# Design review: a helical minibinder against a Burkholderiaceae superoxide dismutase

The starting design was an 85-residue minibinder that lay with its first and third helices against the target, a Burkholderiaceae protein annotated as a superoxide dismutase.

Target sequence: MKYLALLELGPDQQISALGPHLLCEEIAVWDAYRRGALREMYFQKDPLVVSLVLEAADTEAVRSELAKLPLIGHELLQARIVTMGPWLPLEKLFDKNLLKDNEHE

Starting design: SEEDLDLYITVVSLKMKLHDAMKEYHREARENGESLEELREYFKKEVRAKFKSIIEEVPEGQKELAKQYEKVFLKEVDEFFEENQ

Co-folded model of the target and the binder:
Amino acid sequence: MKYLALLELGPDQQISALGPHLLCEEIAVWDAYRRGALREMYFQKDPLVVSLVLEAADTEAVRSELAKLPLIGHELLQARIVTMGPWLPLEKLFDKNLLKDNEHE
Amino acid sequence: SEEDLDLYITVVSLKMKLHDAMKEYHREARENGESLEELREYFKKEVRAKFKSIIEEVPEGQKELAKQYEKVFLKEVDEFFEENQ
């Protein structure tokens, strides 16, 4: 099942606090992407928002995957899991073309 | 810094494209009986070329971090081909 997680800076955190962890974050992102747990990743700046499209069995598995990310584990970013129901139009907001859903395997 | 974050965003975007390409080319090479060793070296060469450009373009303060990302990427290419023999 696909889940959307929105990551934002934690309270009282600054972008400068992320720097020391970004190399390890890349390694963790690679591992999640390689395993098929992370499918898509998008960045917004000002404010910083990281959007993750995750493949997992349930929300507990999503939280387990997110906890492996150093920026989450160090409480520098906080995640909100967006419940994506069975309603097809929500999936279209994250895919530019409905026919492309099958490209994610 | 914001420059560290910009570099990270660039690197992650590159990694996702690299991984997708490696999966597709690996499947085709297996189906066609092509050399996986040659394909591994092709991707390592592409990584080195991309990071040469990135290192030249980033501010001086980010050049060492970009070199660290390159080393990690090269290791991750090797890991992909070791796991998908």

Structures and binding changes alike were predicted computationally, and nothing was measured in the lab.

Helix 1 supplied most of the interface. Its L5, Y8, I9 and V12 covered a largely hydrophobic stretch including the target's I15, L22, M41, F43 and L48, while M16 and H19 reached the area around the target's W30 and Y33. Helix 3 lay along the target's L23, E26, I27 and W30. Salt bridges joined the binder's E2 and D6 to target K45, K15 to target E26, and E83 to target R34. Each round edited the template, meaning the best design so far, and was compared with it.

## Round 1: D6W

D6W was predicted to weaken binding. Tryptophan still touched target K45 but could not keep aspartate's salt bridge, and the binder's I9 lost contact with that lysine. Charge pairing probably suited this helix 1 position better than bulk.

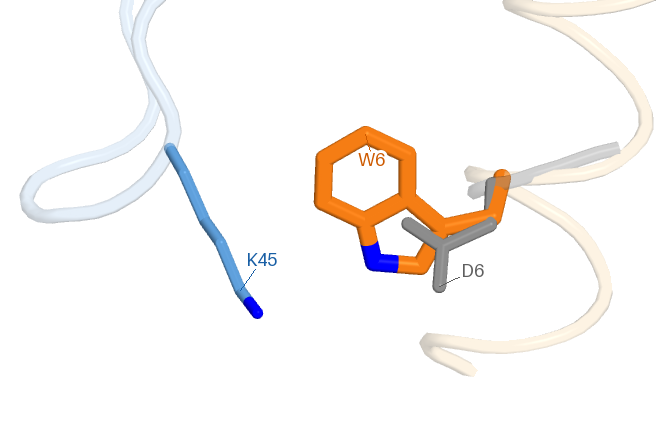
D6W beside target K45, with the old side chain gray, the new one orange and target residues blue. Only one of the repeated predictions is pictured each time, with dashes for its possible hydrogen bonds; a bond that most other predictions lack is treated as absent in the text.

## Round 2: V11P, V12F and F73L

V11P, V12F and F73L gave a much poorer predicted binder. The pose changed: position 11 moved from the target's E26 to V29 and M41, position 12 left M41 and F43 for V29, W30 and Y33, and L73 had no stable partner. Proline may have distorted helix 1, though its effect was not isolated.

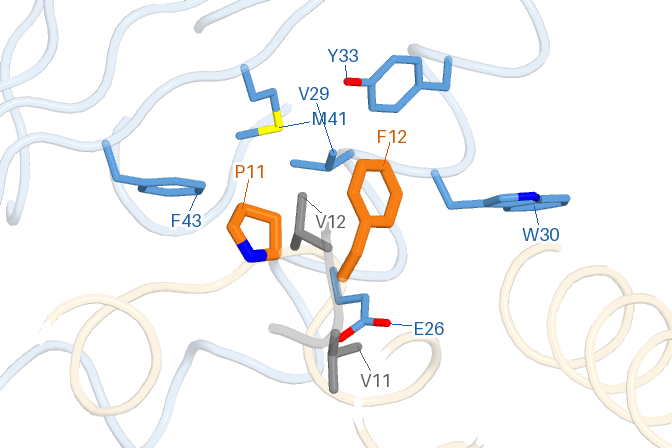
V12F and V11P with target E26, V29, W30, Y33, M41 and F43.

## Round 3: L5H

L5H caused a large predicted loss. Leucine had rested against the target's I15 and L48, and with histidine the binder could not be placed reliably. A polar ring was probably a poor match for this aliphatic patch.

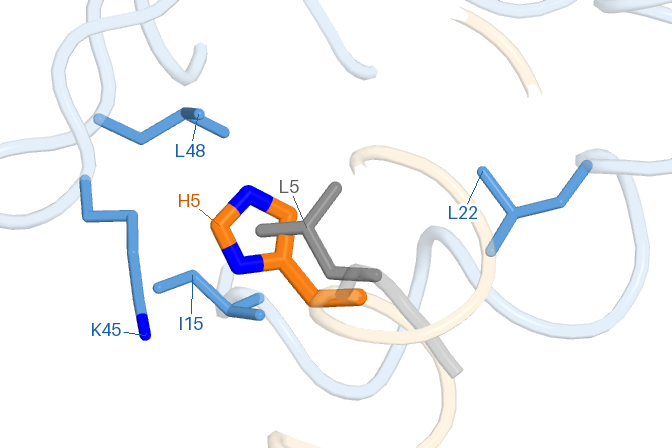
L5H with target I15, L22, K45 and L48.

## Round 4: S1V, E76K and E83K

Predicted affinity decreased sharply with S1V, E76K and E83K. The N-terminal valine met the target's I15 and S16, and K76 paired with target D31. However, K83 turned a salt bridge with target R34 into a meeting of like charges, and the binder's L5 slipped off target I15. The new contacts evidently did not compensate.

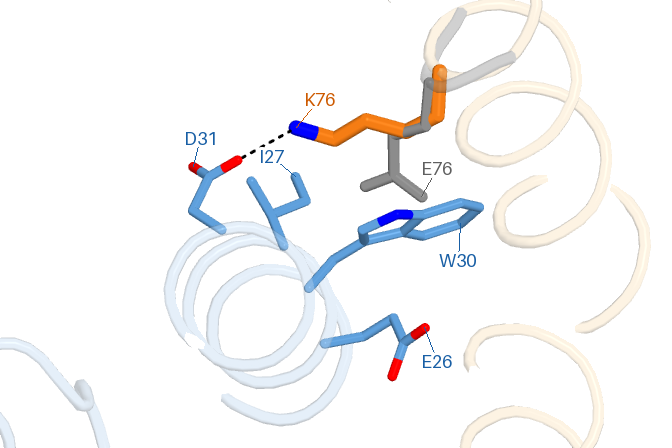
E76K with target E26, I27, W30 and D31.

## Round 5: Y8R, M22P and K23E

Y8R, M22P and K23E were predicted to be severely damaging, and no dependable binding mode emerged. Y8 had spanned the target's L22, E25, E26 and F43, whereas the binder's M22 and K23 had been peripheral. Losing the ring or putting proline into helix 1 could each explain the result.

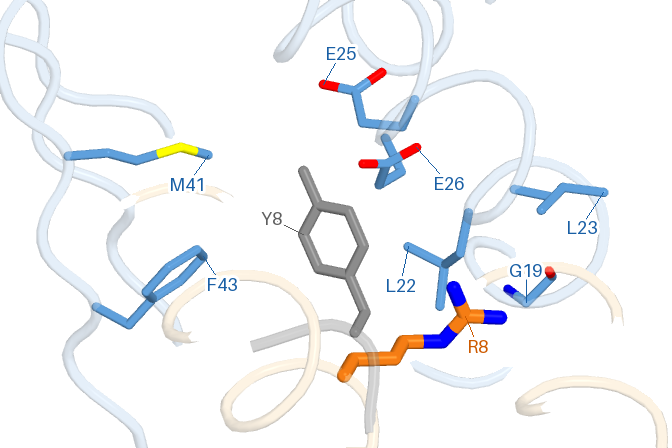
Y8R, overlaid on the earlier design's pose, with target L22, E25, E26 and F43.

## Round 6: E76I

E76I brought a steep predicted loss. Isoleucine kept this helix 3 position against target W30 and removed an acid from near target E26, which might have seemed helpful. The binder's F73 lost touch with E26, but the contacts did not explain so large a drop.

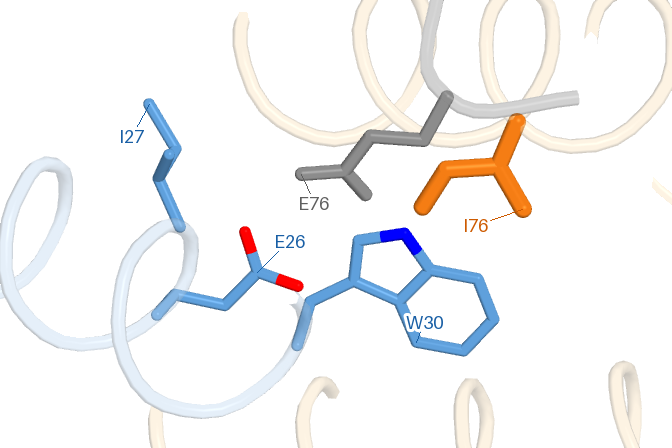
E76I with target E26, I27 and W30.

## Round 7: M16F

M16F was predicted to strengthen binding and entered the template. Phenylalanine kept methionine's contacts with the target's Y33 and M41 and also reached W30. A rigid ring probably filled this aromatic-lined site better, even though the binder's D20 lost its hydrogen bond to Y33.

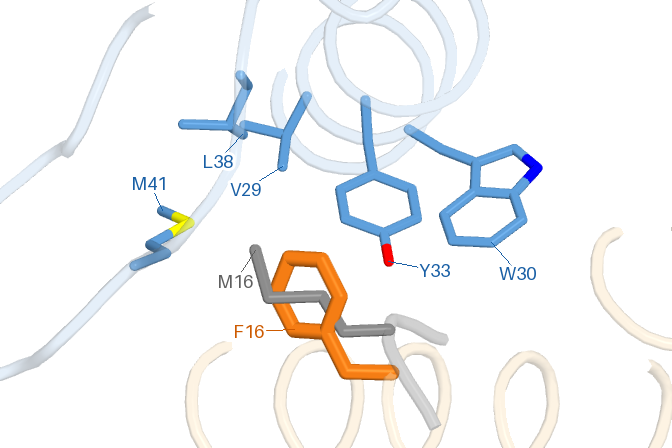
M16F with target V29, W30, Y33 and M41.

## Round 8: H19V

H19V gave a predicted gain and was carried forward. Valine touched the target's W30 and Y33, as histidine had. Nearby, the binder's V12 met target M41, F16 reached target V29, and K23 hydrogen-bonded to target Y33. The smaller, nonpolar side chain may have let helix 1 settle more snugly.

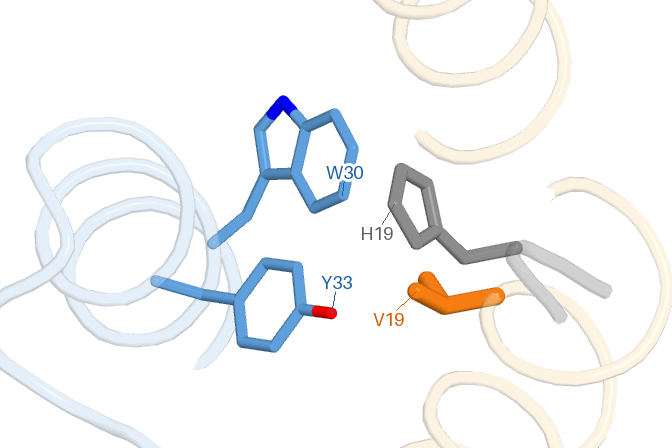
H19V with target W30 and Y33.

## Round 9: Y8W, F16I and F73H

Y8W, F16I and F73H made a far poorer predicted binder. W8 hydrogen-bonded to the backbone of target L22 and traded E26 for M41, while H73 hydrogen-bonded to target E26. I16 lost target V29. New hydrogen bonds did not rescue the combination, and no single edit could be blamed.

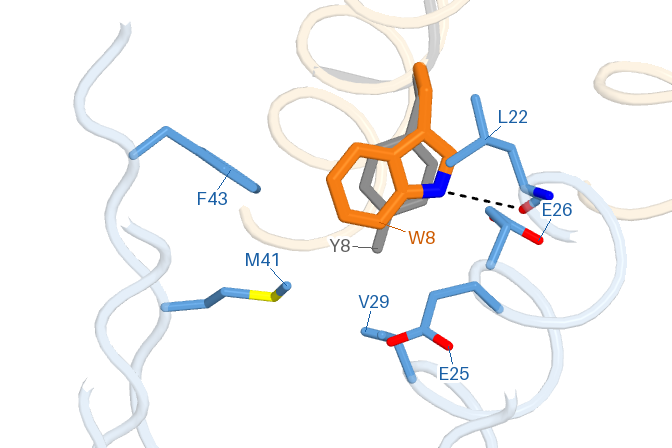
Y8W with target L22, E25, E26, M41 and F43.

## Round 10: V11L, K15R and E83K

With V11L, K15R and E83K, predicted affinity fell heavily. L11 found no lasting contact. R15 kept the salt bridge to target E26 but brought positive charge near target R34, which lost its pairing with binder position 83 and paired with E76 instead. As in round 4, added positive charge around R34 may have been costly.

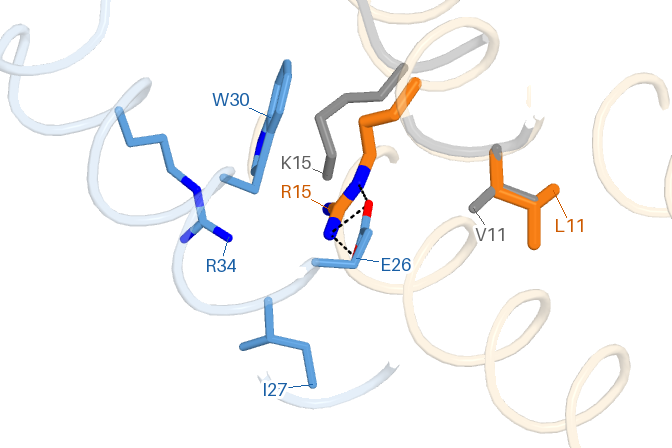
K15R and V11L with target E26, I27, W30 and R34.

## Round 11: V12A, V19Y and Y69F

V12A, V19Y and Y69F were predicted to be damaging. Alanine retained target F43 but no longer reached M41. Y19 extended to target R34, and F69 on helix 3 added target L22. Thinner packing at position 12 or renewed bulk at 19 may have outweighed those additions.

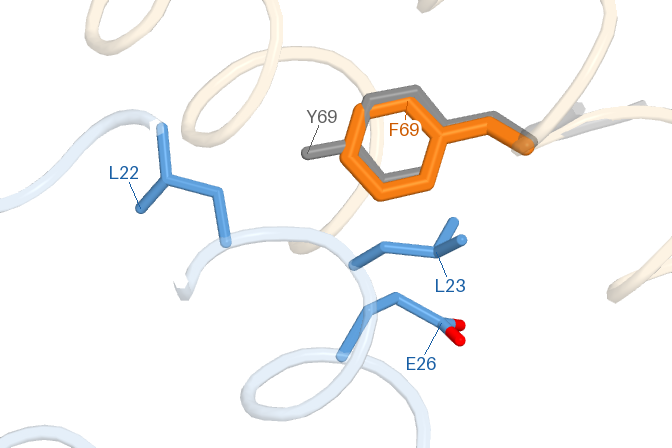
Y69F with target L22, L23 and E26.

## Round 12: V12M, F16L and V19A

V12M, F16L and V19A were predicted to be tolerated, with no clear change, so the template stood. L16 kept only target M41 and A19 only target Y33. The longer M12 gave up M41 but reached the target's E26 and V29, perhaps offsetting its smaller neighbours.

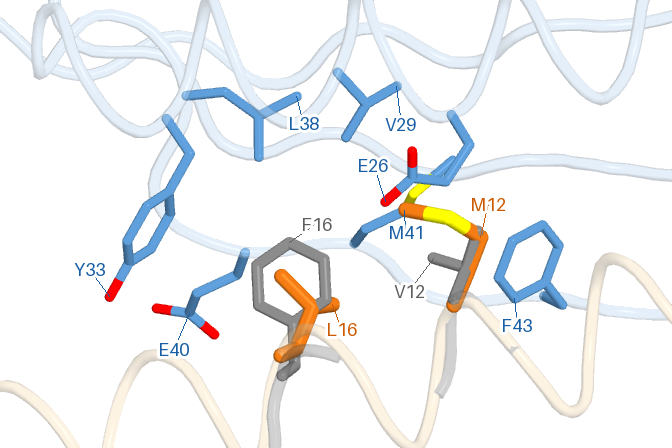
V12M and F16L with target E26, V29, Y33, M41 and F43.

## Round 13: S13N, K15M and L65Q

S13N, K15M and L65Q produced a better predicted binder, which became the template. M15 gave up lysine's salt bridge to target E26 and lay against the target's V29, W30 and Y33, while the binder's L18 also met W30. N13 had no persistent contact, and Q65 only grazed the target's L22 and L23. Nonpolar packing at position 15 was the likeliest explanation, although K15M was never tried alone.

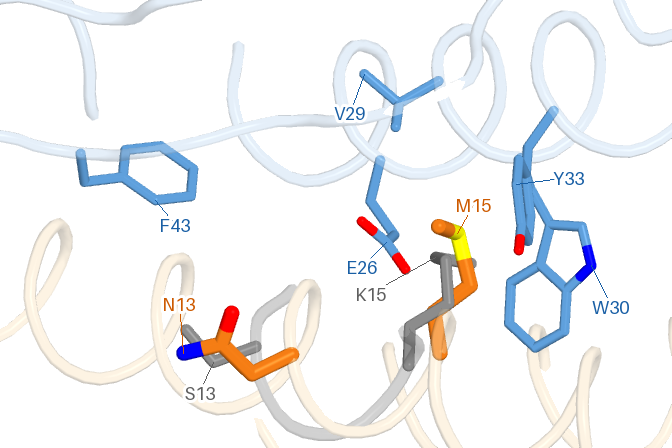
K15M and S13N with target E26, V29, W30, Y33 and F43.

## Round 14: E2K, I9A and E83Q

E2K, I9A and E83Q were predicted to weaken binding greatly. K2 removed a like-charge approach to target D46 without finding a partner, and Q83 stayed marginal to target R34. A9 kept target F43 but lost K45, suggesting that alanine was too short for this site.

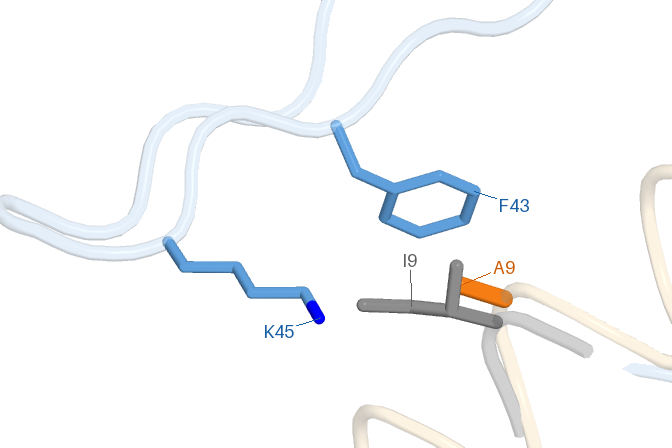
I9A with target F43 and K45.

## Round 15: I9L, F16K and V19A

Predicted affinity decreased with I9L, F16K and V19A. L9 preserved isoleucine's contacts. K16 formed a salt bridge with target E40 but left M41, and A19 lost target W30. The added charge pair apparently did not repay the lost hydrophobic packing.

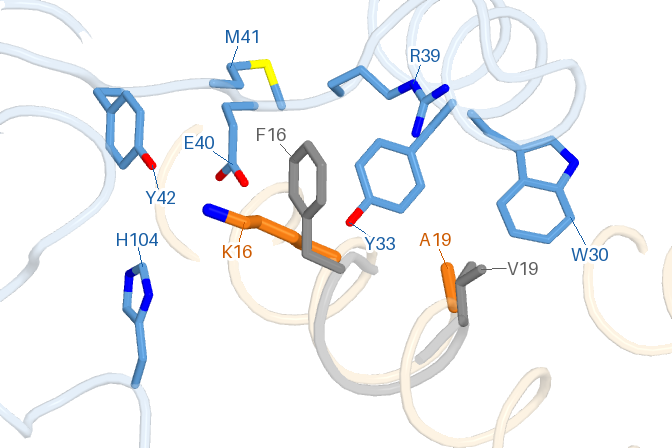
F16K and V19A with target W30, Y33, E40 and M41.

## Round 16: D6E, L18D and E83Q

D6E, L18D and E83Q left predicted binding about level, and the template was retained. E6 maintained the salt bridge to target K45, D18 dropped leucine's contact with target W30, and Q83 again only brushed target R34. Tolerance of E83Q here pointed toward E2K or I9A as the cause of the loss in round 14.

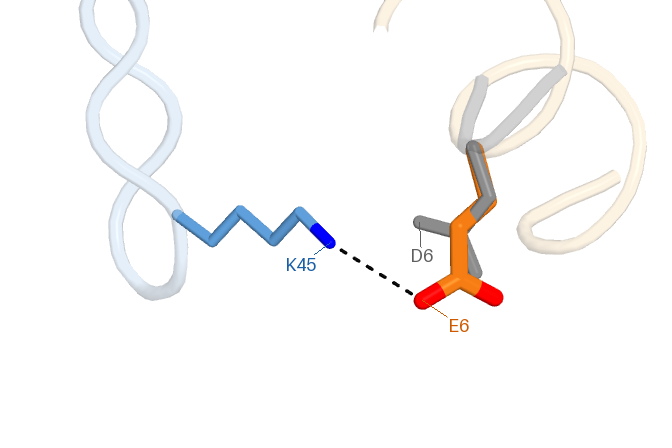
D6E with target K45.

## Round 17: I9M, V12L and V19H

I9M, V12L and V19H led to a predicted loss. M9 and H19 kept their predecessors' partners, and L12 spread from the target's F43 to E26, V29 and M41. Meanwhile, the binder's M15 lost target Y33 and F16 lost target E40. Restoring histidine plausibly undid the benefit of round 8.

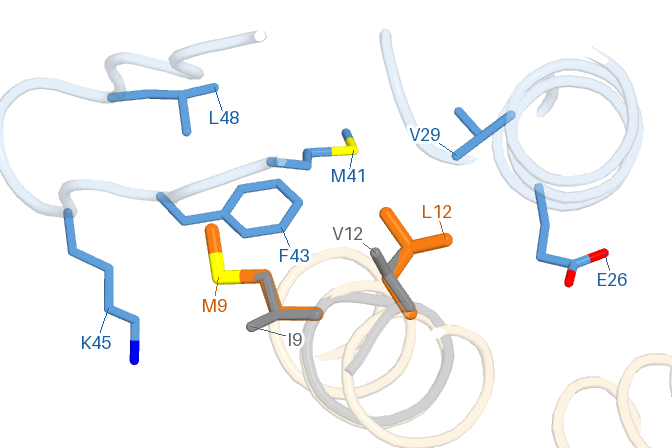
V12L and I9M with target E26, V29, M41, F43, K45 and L48.

## The final design: S13N, K15M, M16F, H19V and L65Q

The best design was the template from round 13, which also carried M16F and H19V. It was a far better predicted binder than the start, with a confidently modelled interface.

Final design: SEEDLDLYITVVNLMFKLVDAMKEYHREARENGESLEELREYFKKEVRAKFKSIIEEVPEGQKEQAKQYEKVFLKEVDEFFEENQ

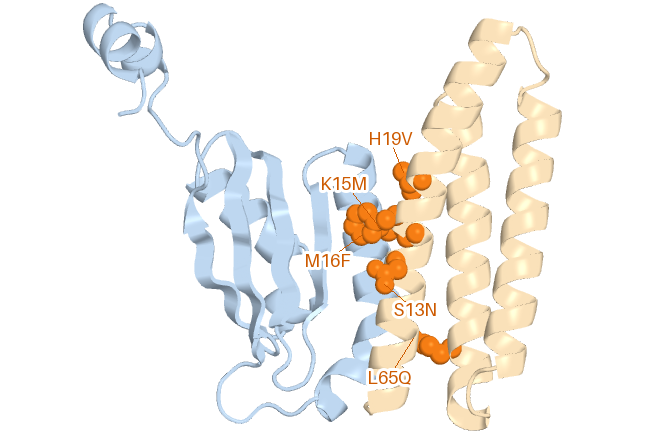
The final complex, with the target pale blue, the binder pale orange and side chains that differ from the start as orange spheres.

## What the predictions favor

The predictions favor nonpolar coverage of the target's W30, Y33 and neighbouring residues. Phenylalanine at binder position 16 and compact valine at 19 each helped alone, while methionine at 15 helped as part of a group. Earlier in helix 1, they favor leucine at 5 against the target's I15 and L48, and an acid at 6 for target K45. With less direct evidence, they support keeping Y8, I9 and V12 around target F43.

On helix 3, glutamate is favored at 76, where it ended up touching target W30 and pairing with R34. The binder's Q68, Y69, V72 and F73 completed the contact with the target's helix.

The predictions argue against polar replacements at the hydrophobic anchors and, from combined edits only, against proline in helix 1, alanine at 9 and added positive charge near target R34. A new salt bridge or hydrogen bond was not by itself a sign of stronger predicted binding.